Side-chain requirements of a helical minibinder for a Flavobacterium lipocalin-like protein

A helix lying against a β-sheet has to cover nonpolar side chains while finding partners for the polar groups that it buries alongside them. The site on this lipocalin-like domain-containing protein from Flavobacterium posed both problems, since its strands and loops mixed valines and aromatic rings with hydroxyls, amides and carboxylates. All structures and changes in binding described here were computed from modelled interfaces, and none was measured.

Target sequence: MKKFKFLAMAIIASVAFSCSSDSDSGPAPTIVGKWNLSKTVSTVAGATDTQPYTDNEVGCDKDYVEFVTGGTLKNIVFFKNAQSICTEDAGEQGTWTQANNALNITGGEFEGTYQVAKLSNSELRITASSTVGGAPVTVTYYFNKAS

Starting binder sequence: QSEIERLLRYLRFFRFFGEIYQFLARLLDEDDDDDDDDNEILYRIIKRLRRIIDRAFEIIDRFLKRNFGGSSFPFRRIKRKLDHLFDRLEELLR

Backbone model:
Amino acid sequence: MKKFKFLAMAIIASVAFSCSSDSDSGPAPTIVGKWNLSKTVSTVAGATDTQPYTDNEVGCDKDYVEFVTGGTLKNIVFFKNAQSICTEDAGEQGTWTQANNALNITGGEFEGTYQVAKLSNSELRITASSTVGGAPVTVTYYFNKAS
Amino acid sequence: QSEIERLLRYLRFFRFFGEIYQFLARLLDEDDDDDDDDNEILYRIIKRLRRIIDRAFEIIDRFLKRNFGGSSFPFRRIKRKLDHLFDRLEELLR
């Protein structure tokens, strides 16, 4: 697969997959489980900036976050050590609580207050909002369910 | 006013850090290094680049925490990933 086609497909496919994979049947989806960050979308005074997550180590498992029943949030990355062996870095754990669409995380890389903008069996979006210099700013993290 | 311009500048560095990660990861995956006589120079360049990135990260992270009231994910995640790549590069070039 050519790198150019893959990059273009990832950008367009992320939007298309979000639209087409929202419908599910069965029990209500839950935030509990493992999620892979696919991109970060920021809005600054109405202007949009999209940053794909391209930092997964080739040949290793994808970096993930895990919302654990009971309120632990794990912040797992994988890296190759000096011997080129895939190694887990568990990072700093956080804790999480959720009430409806309000998500609060204490500790770790994800510390903050969020709204759950989308949750399905395959996708999670969480949005942090603030005001910077009098202008509204949002940051939305797009996650895909980890396999 | 100037805080918005600072935020926009920091978002560009955020994208740049992701690009640096991809570049360093590819550099480490290639076996065909056909010139080892400049490893000391490359090591010094890598350490200087790392110091610049560390300084930029501290400034940006502090700004984001102050203005967003919390974590700068995925900015901190990217930094953690970069530190692993720099650790590996510095060990291989030492």

The 94-residue binder met the target mainly through helices 1 and 3. Each variant was made from the running best, initially the starting design, and compared with it. Edited residues belong to the binder, and the partners they touch belong to the target.

Variant 1 combined F73Y and L85Y in helix 3. F73 had rested on the target's F110 and Y141, with a backbone hydrogen bond to Y141, while L85 had only grazed E57. Predicted affinity fell. Y85 gained a hydrogen bond to E57, but Y73 kept only the packing on Y141. An added hydroxyl may have suited that aromatic patch poorly, although the two edits were not separated.

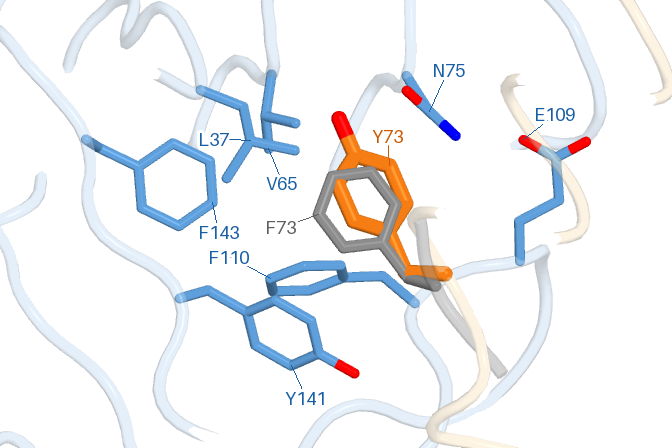
F73Y near target F110 and Y141, with the old side chain in gray, the new one in orange and target residues in blue. In every panel, a dashed line is a polar contact in that particular model; the text counts only contacts that most of the models share.

Variant 2 carried R77L in helix 3. The arginine had packed on target Y53 and V77, hydrogen-bonded to the Y64 backbone and formed a salt bridge with E109. The edit was predicted to be tolerated, with no gain, and was not kept. Leucine lay against Y53, E109 and F110, so nonpolar contact may have compensated for the lost polar bonds.

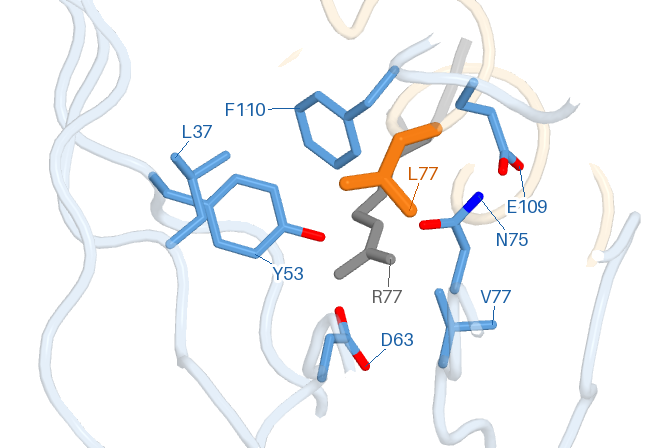
R77L among target Y53, V77, E109 and F110.

Variant 3 paired L8Y in helix 1 with R80D in helix 3. L8 had touched target V44. R80 had formed salt bridges with D89 and E109, bonded to the backbones of N75 and D89, and packed on V77. The pair was predicted to be severely damaging, and no reliable binding pose emerged. Placing a carboxylate between two acids was a plausible cause, though the bulkier tyrosine could have contributed.

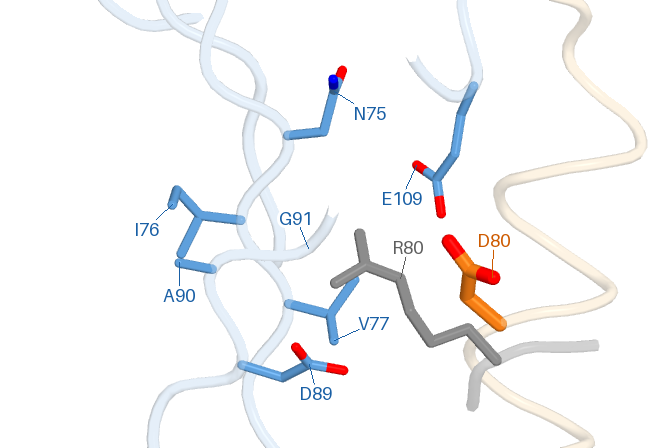
R80D, laid onto the earlier design's pose, near target N75, D89 and E109.

In variant 4, R80Q accompanied K81H. Next to R80 and its acidic partners, K81 had made a salt bridge with target D63 and hydrogen bonds to the backbones of D55 and F78. Predicted affinity fell sharply, and the model could not place the binder with confidence. Two long cations had given way to shorter, largely neutral residues, which suggested that this acidic surface needed at least one of the charges.

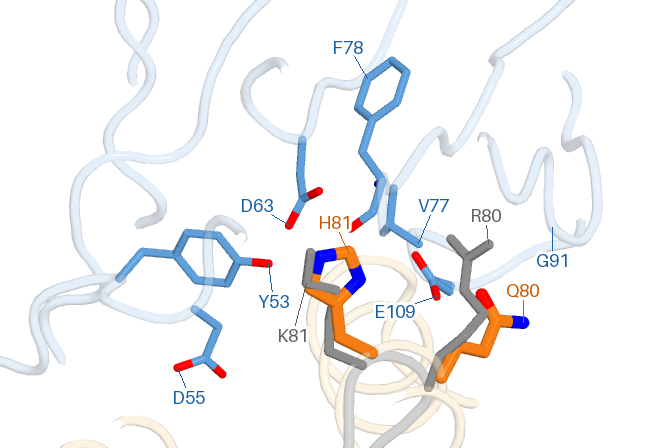
K81H and R80Q, laid onto the earlier design's pose, near target D55, D63 and E109.

Variant 5 introduced G18S in helix 1 and S72I in helix 3. G18 had barely reached target T54 and D55, and S72 had been similarly peripheral to E109 and Y141. The combination was predicted to be advantageous and became the running best. S18 hydrogen-bonded to both T54 and D55, and the binder's Q22 gained a bond to T54, while I72 remained peripheral. The contacts pointed to the serine hydroxyl, but neither edit was tested alone.

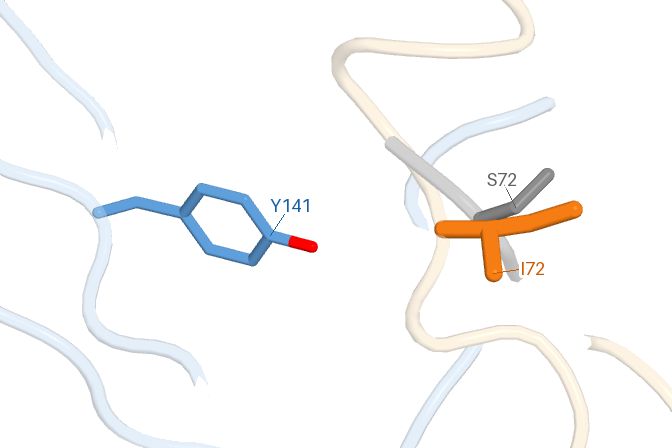
S72I beside target Y141.

Variant 6 made the single edit S71F in helix 3, where serine had only brushed target E111, Y114 and Y141. Predicted affinity rose, and the edit was carried forward. The ring settled on V137, T138 and V139, and the binder's G70 gained a backbone hydrogen bond to Y141. Phenylalanine probably helped by covering a largely nonpolar stretch of strand that serine was too small to reach.

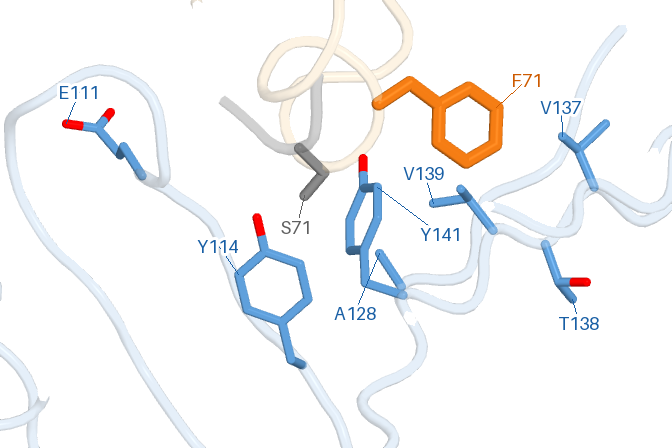
S71F near target V137, T138, V139 and Y141.

Variant 7 joined R48E in helix 2 with R76G in helix 3. R48 had no persistent partner, whereas R76 had leaned on target E109. These edits were predicted to be damaging. E48 also stayed clear of the target, G76 scarcely touched E109, and the bond from the binder's G70 to Y141 disappeared. Glycine may have both removed contact and loosened the helix, with any effect of the charge reversal unresolved.

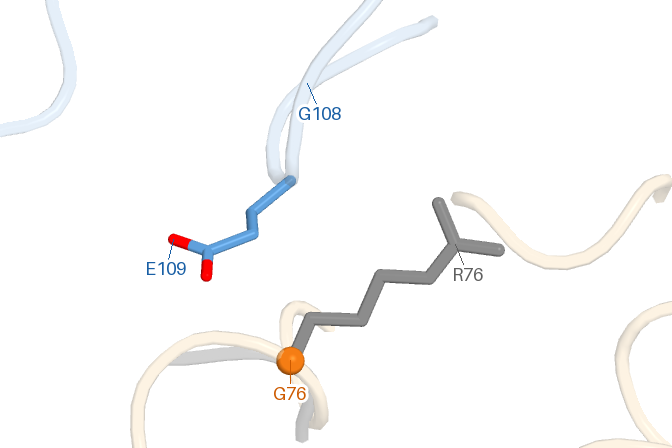
R76G beside target G108 and E109.

Variant 8 tested R77H. In the running best, this arginine hydrogen-bonded to target Y53 and packed on Y53 and V77. A large fall in predicted affinity followed. Histidine kept those contacts and added a bond to N75, so its own interactions did not explain the result. Elsewhere, the binder's G70 lost its bond to Y141 and F71 left V139. Since leucine had been tolerated, a poor fit of the rigid, polar ring seemed likelier than a need for charge.

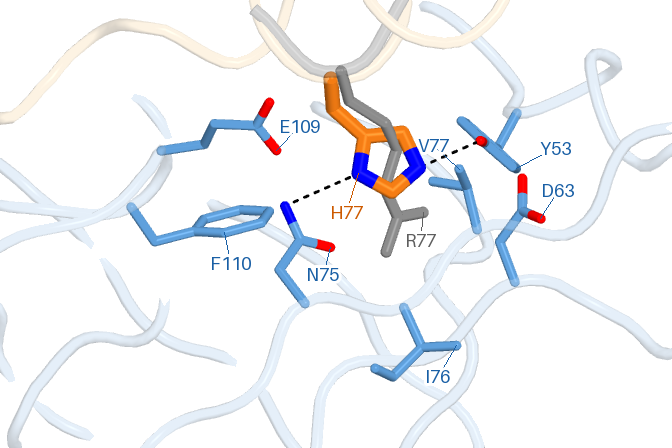
R77H among target Y53, N75 and V77.

Variant 9 carried R88Y, farther along helix 3. The arginine had packed on target K80 and N81 and hydrogen-bonded to S84 and the N81 backbone. Here the change was predicted to be damaging. Tyrosine touched only A82, probably because its stiff ring could not reproduce the reach and multiple hydrogen-bond donors of arginine.

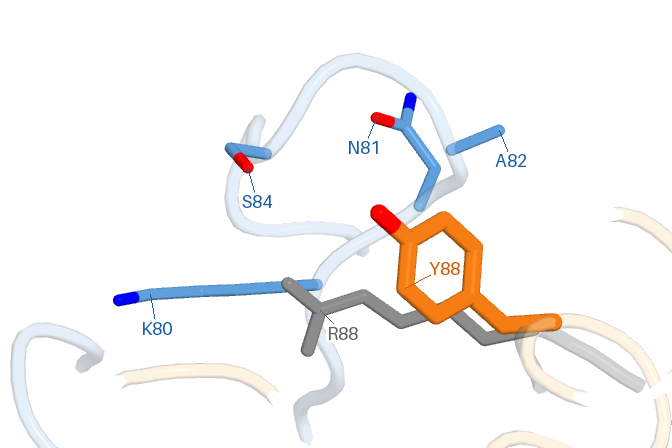
R88Y near target K80, N81, A82 and S84.

Variant 10 applied R76G alone, again replacing the side chain that lay on target E109. Predicted affinity fell. Contact with E109 became marginal, and the bond between binder G70 and target Y141 was again lost. The glycine was therefore sufficient for a loss without R48E, perhaps by making this end of helix 3 more flexible.

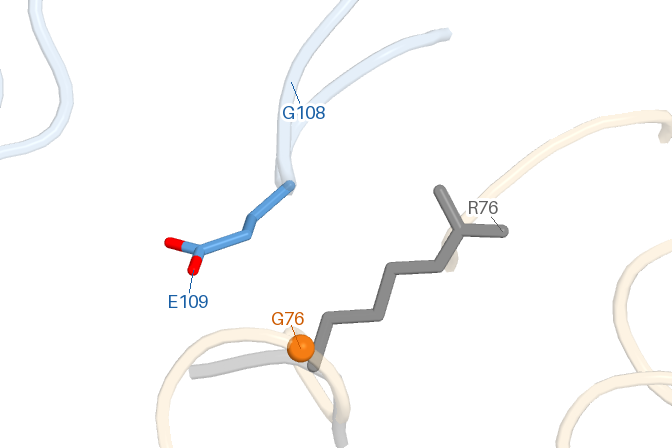
R76G with target G108 and E109.

Variant 11 changed the binder's C-terminal residue, which had no lasting target contact, through R94Q. Predicted affinity was essentially unchanged, and the running best stood. Glutamine found no partner either, as expected for a position away from the interface.

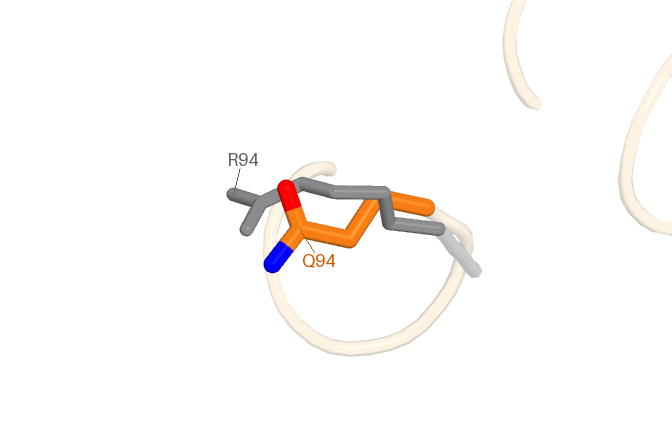
R94Q, with no target residue close enough to be drawn.

Variant 12 combined I4A and R15N in helix 1 with R77I. I4 had touched target V132, and R15 had formed a salt bridge with D49 and bonds to Q51 and the T50 backbone. R77 had engaged Y53 and V77. Together the edits were predicted to be damaging. A4 barely reached V44 and V132, N15 kept only packing on Q51, and I77 lay on Y53 and N75 without hydrogen bonds. Each shorter side chain gave something up, so the loss could not be assigned to one.

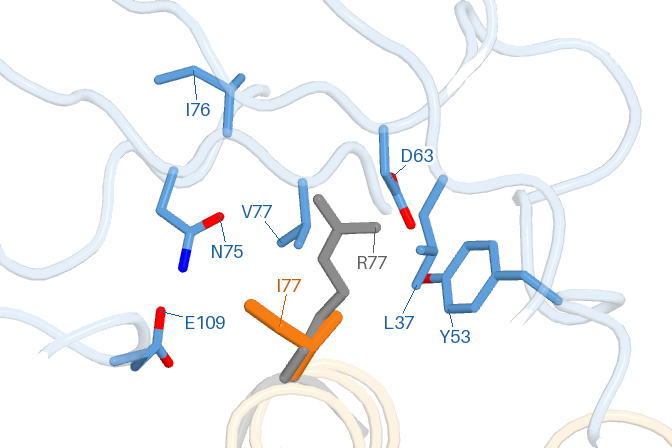
R77I among target Y53, N75 and V77.

Variant 13 brought together R15Y, Y21K and G70L. R15 had engaged target D49, T50 and Q51, Y21 in helix 1 had packed on D55 and bonded to E57, and G70 had bonded to Y141 through its backbone. Predicted affinity dropped steeply. Y15 hydrogen-bonded to D49 and Q51, K21 formed a salt bridge with D55, and L70 spread over A128, S129, S130, V137 and V139. However, the binder's S18 lost its bonds to T54 and D55, and Q22 lost its bond to T54. Disruption of that network may have outweighed the new contacts, though the responsible edit was unknown.

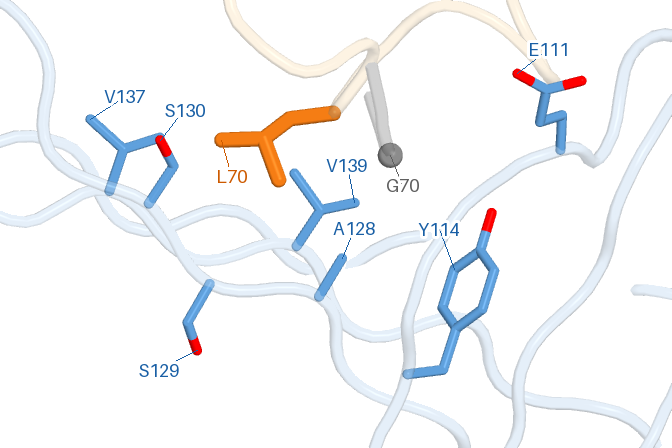
G70L near target A128, S129, S130, V137 and V139.

Variant 14 paired F73H with I78F in helix 3. F73 had nestled among target V65, E109, F110 and Y141, and I78 had touched D55. The model predicted this pair to be strongly damaging. H73 left V65 and bonded to Y114 and the backbones of E109 and E111, while F78 stayed on D55. As in variant 1, a more polar ring at position 73 may have been unfavorable, but a bulky phenyl group beside D55 was also a possible cause.

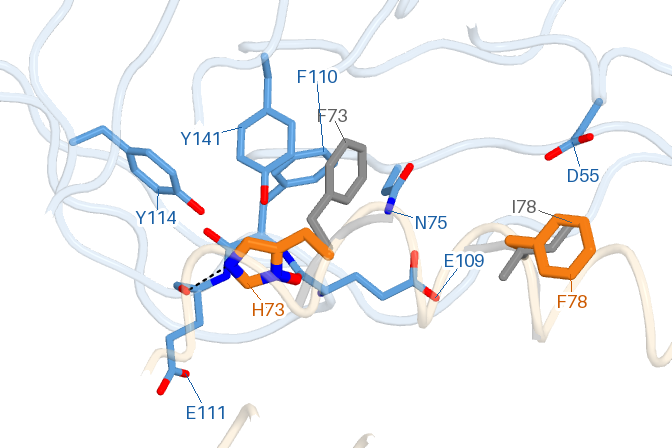
F73H and I78F near target D55, E109, F110, Y114 and Y141.

Variant 15 comprised E3L and I4P at the start of helix 1 and P74M in helix 3. E3 had skimmed target V132 and G133, I4 had touched V132, and P74 had rested on Y141. Predicted affinity rose, and all three edits entered the running best. L3 packed on G133, P4 on A135 and M74 on T40, while the binder's F73 gained a backbone-to-backbone bond with E109. Proline is usually accommodated in a helix's first turn, and methionine offered a longer nonpolar reach, but their individual contributions remained unknown.

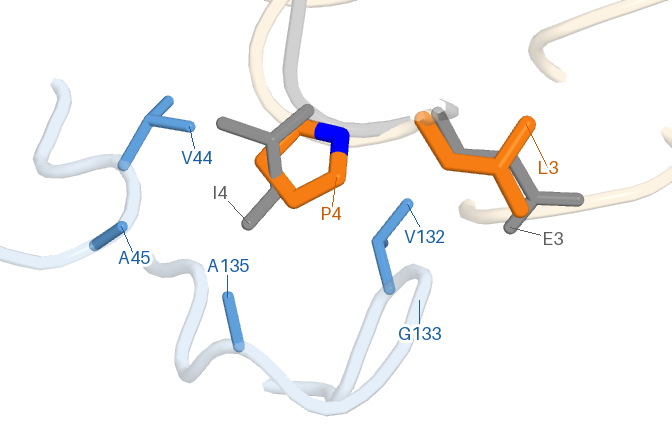
I4P and E3L near target V132, G133 and A135.

Variant 16 combined Q22H in helix 1 with R77L. Q22 had bonded to target T54, and R77 had by then bonded to Y53, N75 and the Y64 backbone. The pair was predicted to be tolerated, without improvement, and was set aside. H22 bonded to T54 and D55, while L77 retained only packing on Y53. Consistent with variant 2, the arginine's polar bonds appeared replaceable.

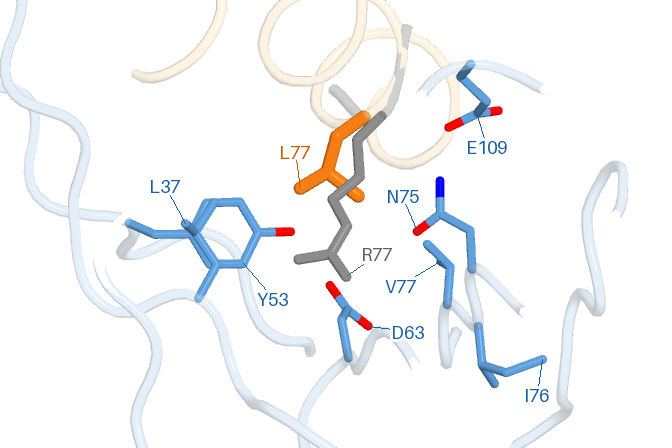
R77L near target Y53, D63, N75 and V77.

Variant 17 carried L11F in helix 1 and R76K. L11 had lightly touched target S42, V44 and D49, and R76 had packed on E109. The result was a fall in predicted affinity. F11 reached S42, V44, V137 and V139, and K76 stayed on E109, but the binder's L7 left V44 and F71 left V137. The new ring may have crowded an already occupied patch, although a cost from lysine could not be excluded.

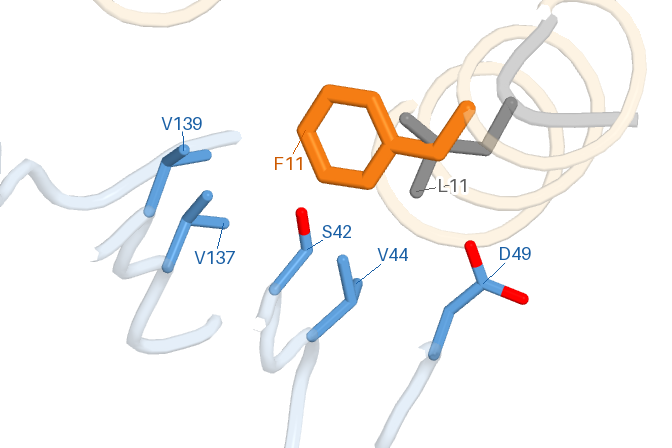
L11F near target S42, V44, V137 and V139.

The best design overall was variant 15, which carried E3L, I4P, G18S, S71F, S72I and P74M. Its interface was modelled with confidence, and its predicted affinity was far above that of the starting design.

Final binder sequence: QSLPERLLRYLRFFRFFSEIYQFLARLLDEDDDDDDDDNEILYRIIKRLRRIIDRAFEIIDRFLKRNFGGFIFMFRRIKRKLDHLFDRLEELLR

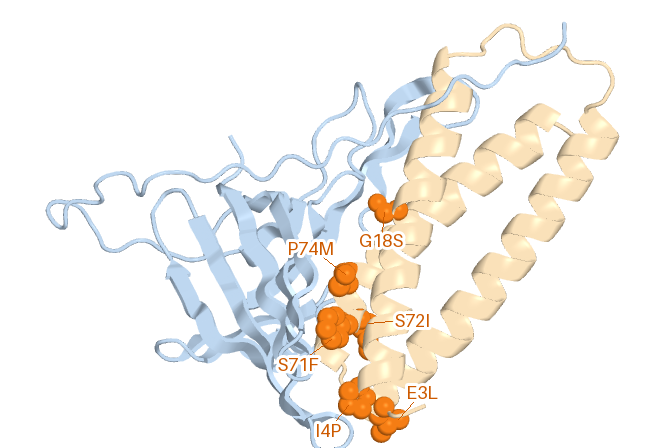
The whole final complex, with the target in pale blue, the binder in pale orange and side chains that differ from the start as orange spheres.

The predictions favored nonpolar cover for the target's V44, V137 and V139, supplied by binder L7, L8, F68 and F71, with phenylalanine at 71 the only gain traced to a single edit. On the acidic face they favored long cations, with binder R80 against D89 and E109 and binder K81 against D63. Arginine was also preferred to glycine at 76 and to tyrosine at 88, while position 77 accepted arginine or leucine but not histidine. Evidence from combined edits supported phenylalanine at 73 against target F110 and Y141, a small hydroxyl at 18 for T54 and D55, arginine at 15 near D49 and Q51, and the set of L3, P4 and M74. The predictions argued against removing the positive charges at 80 and 81, placing glycine at 76, and adding bulk or new bonds at the expense of neighboring contacts.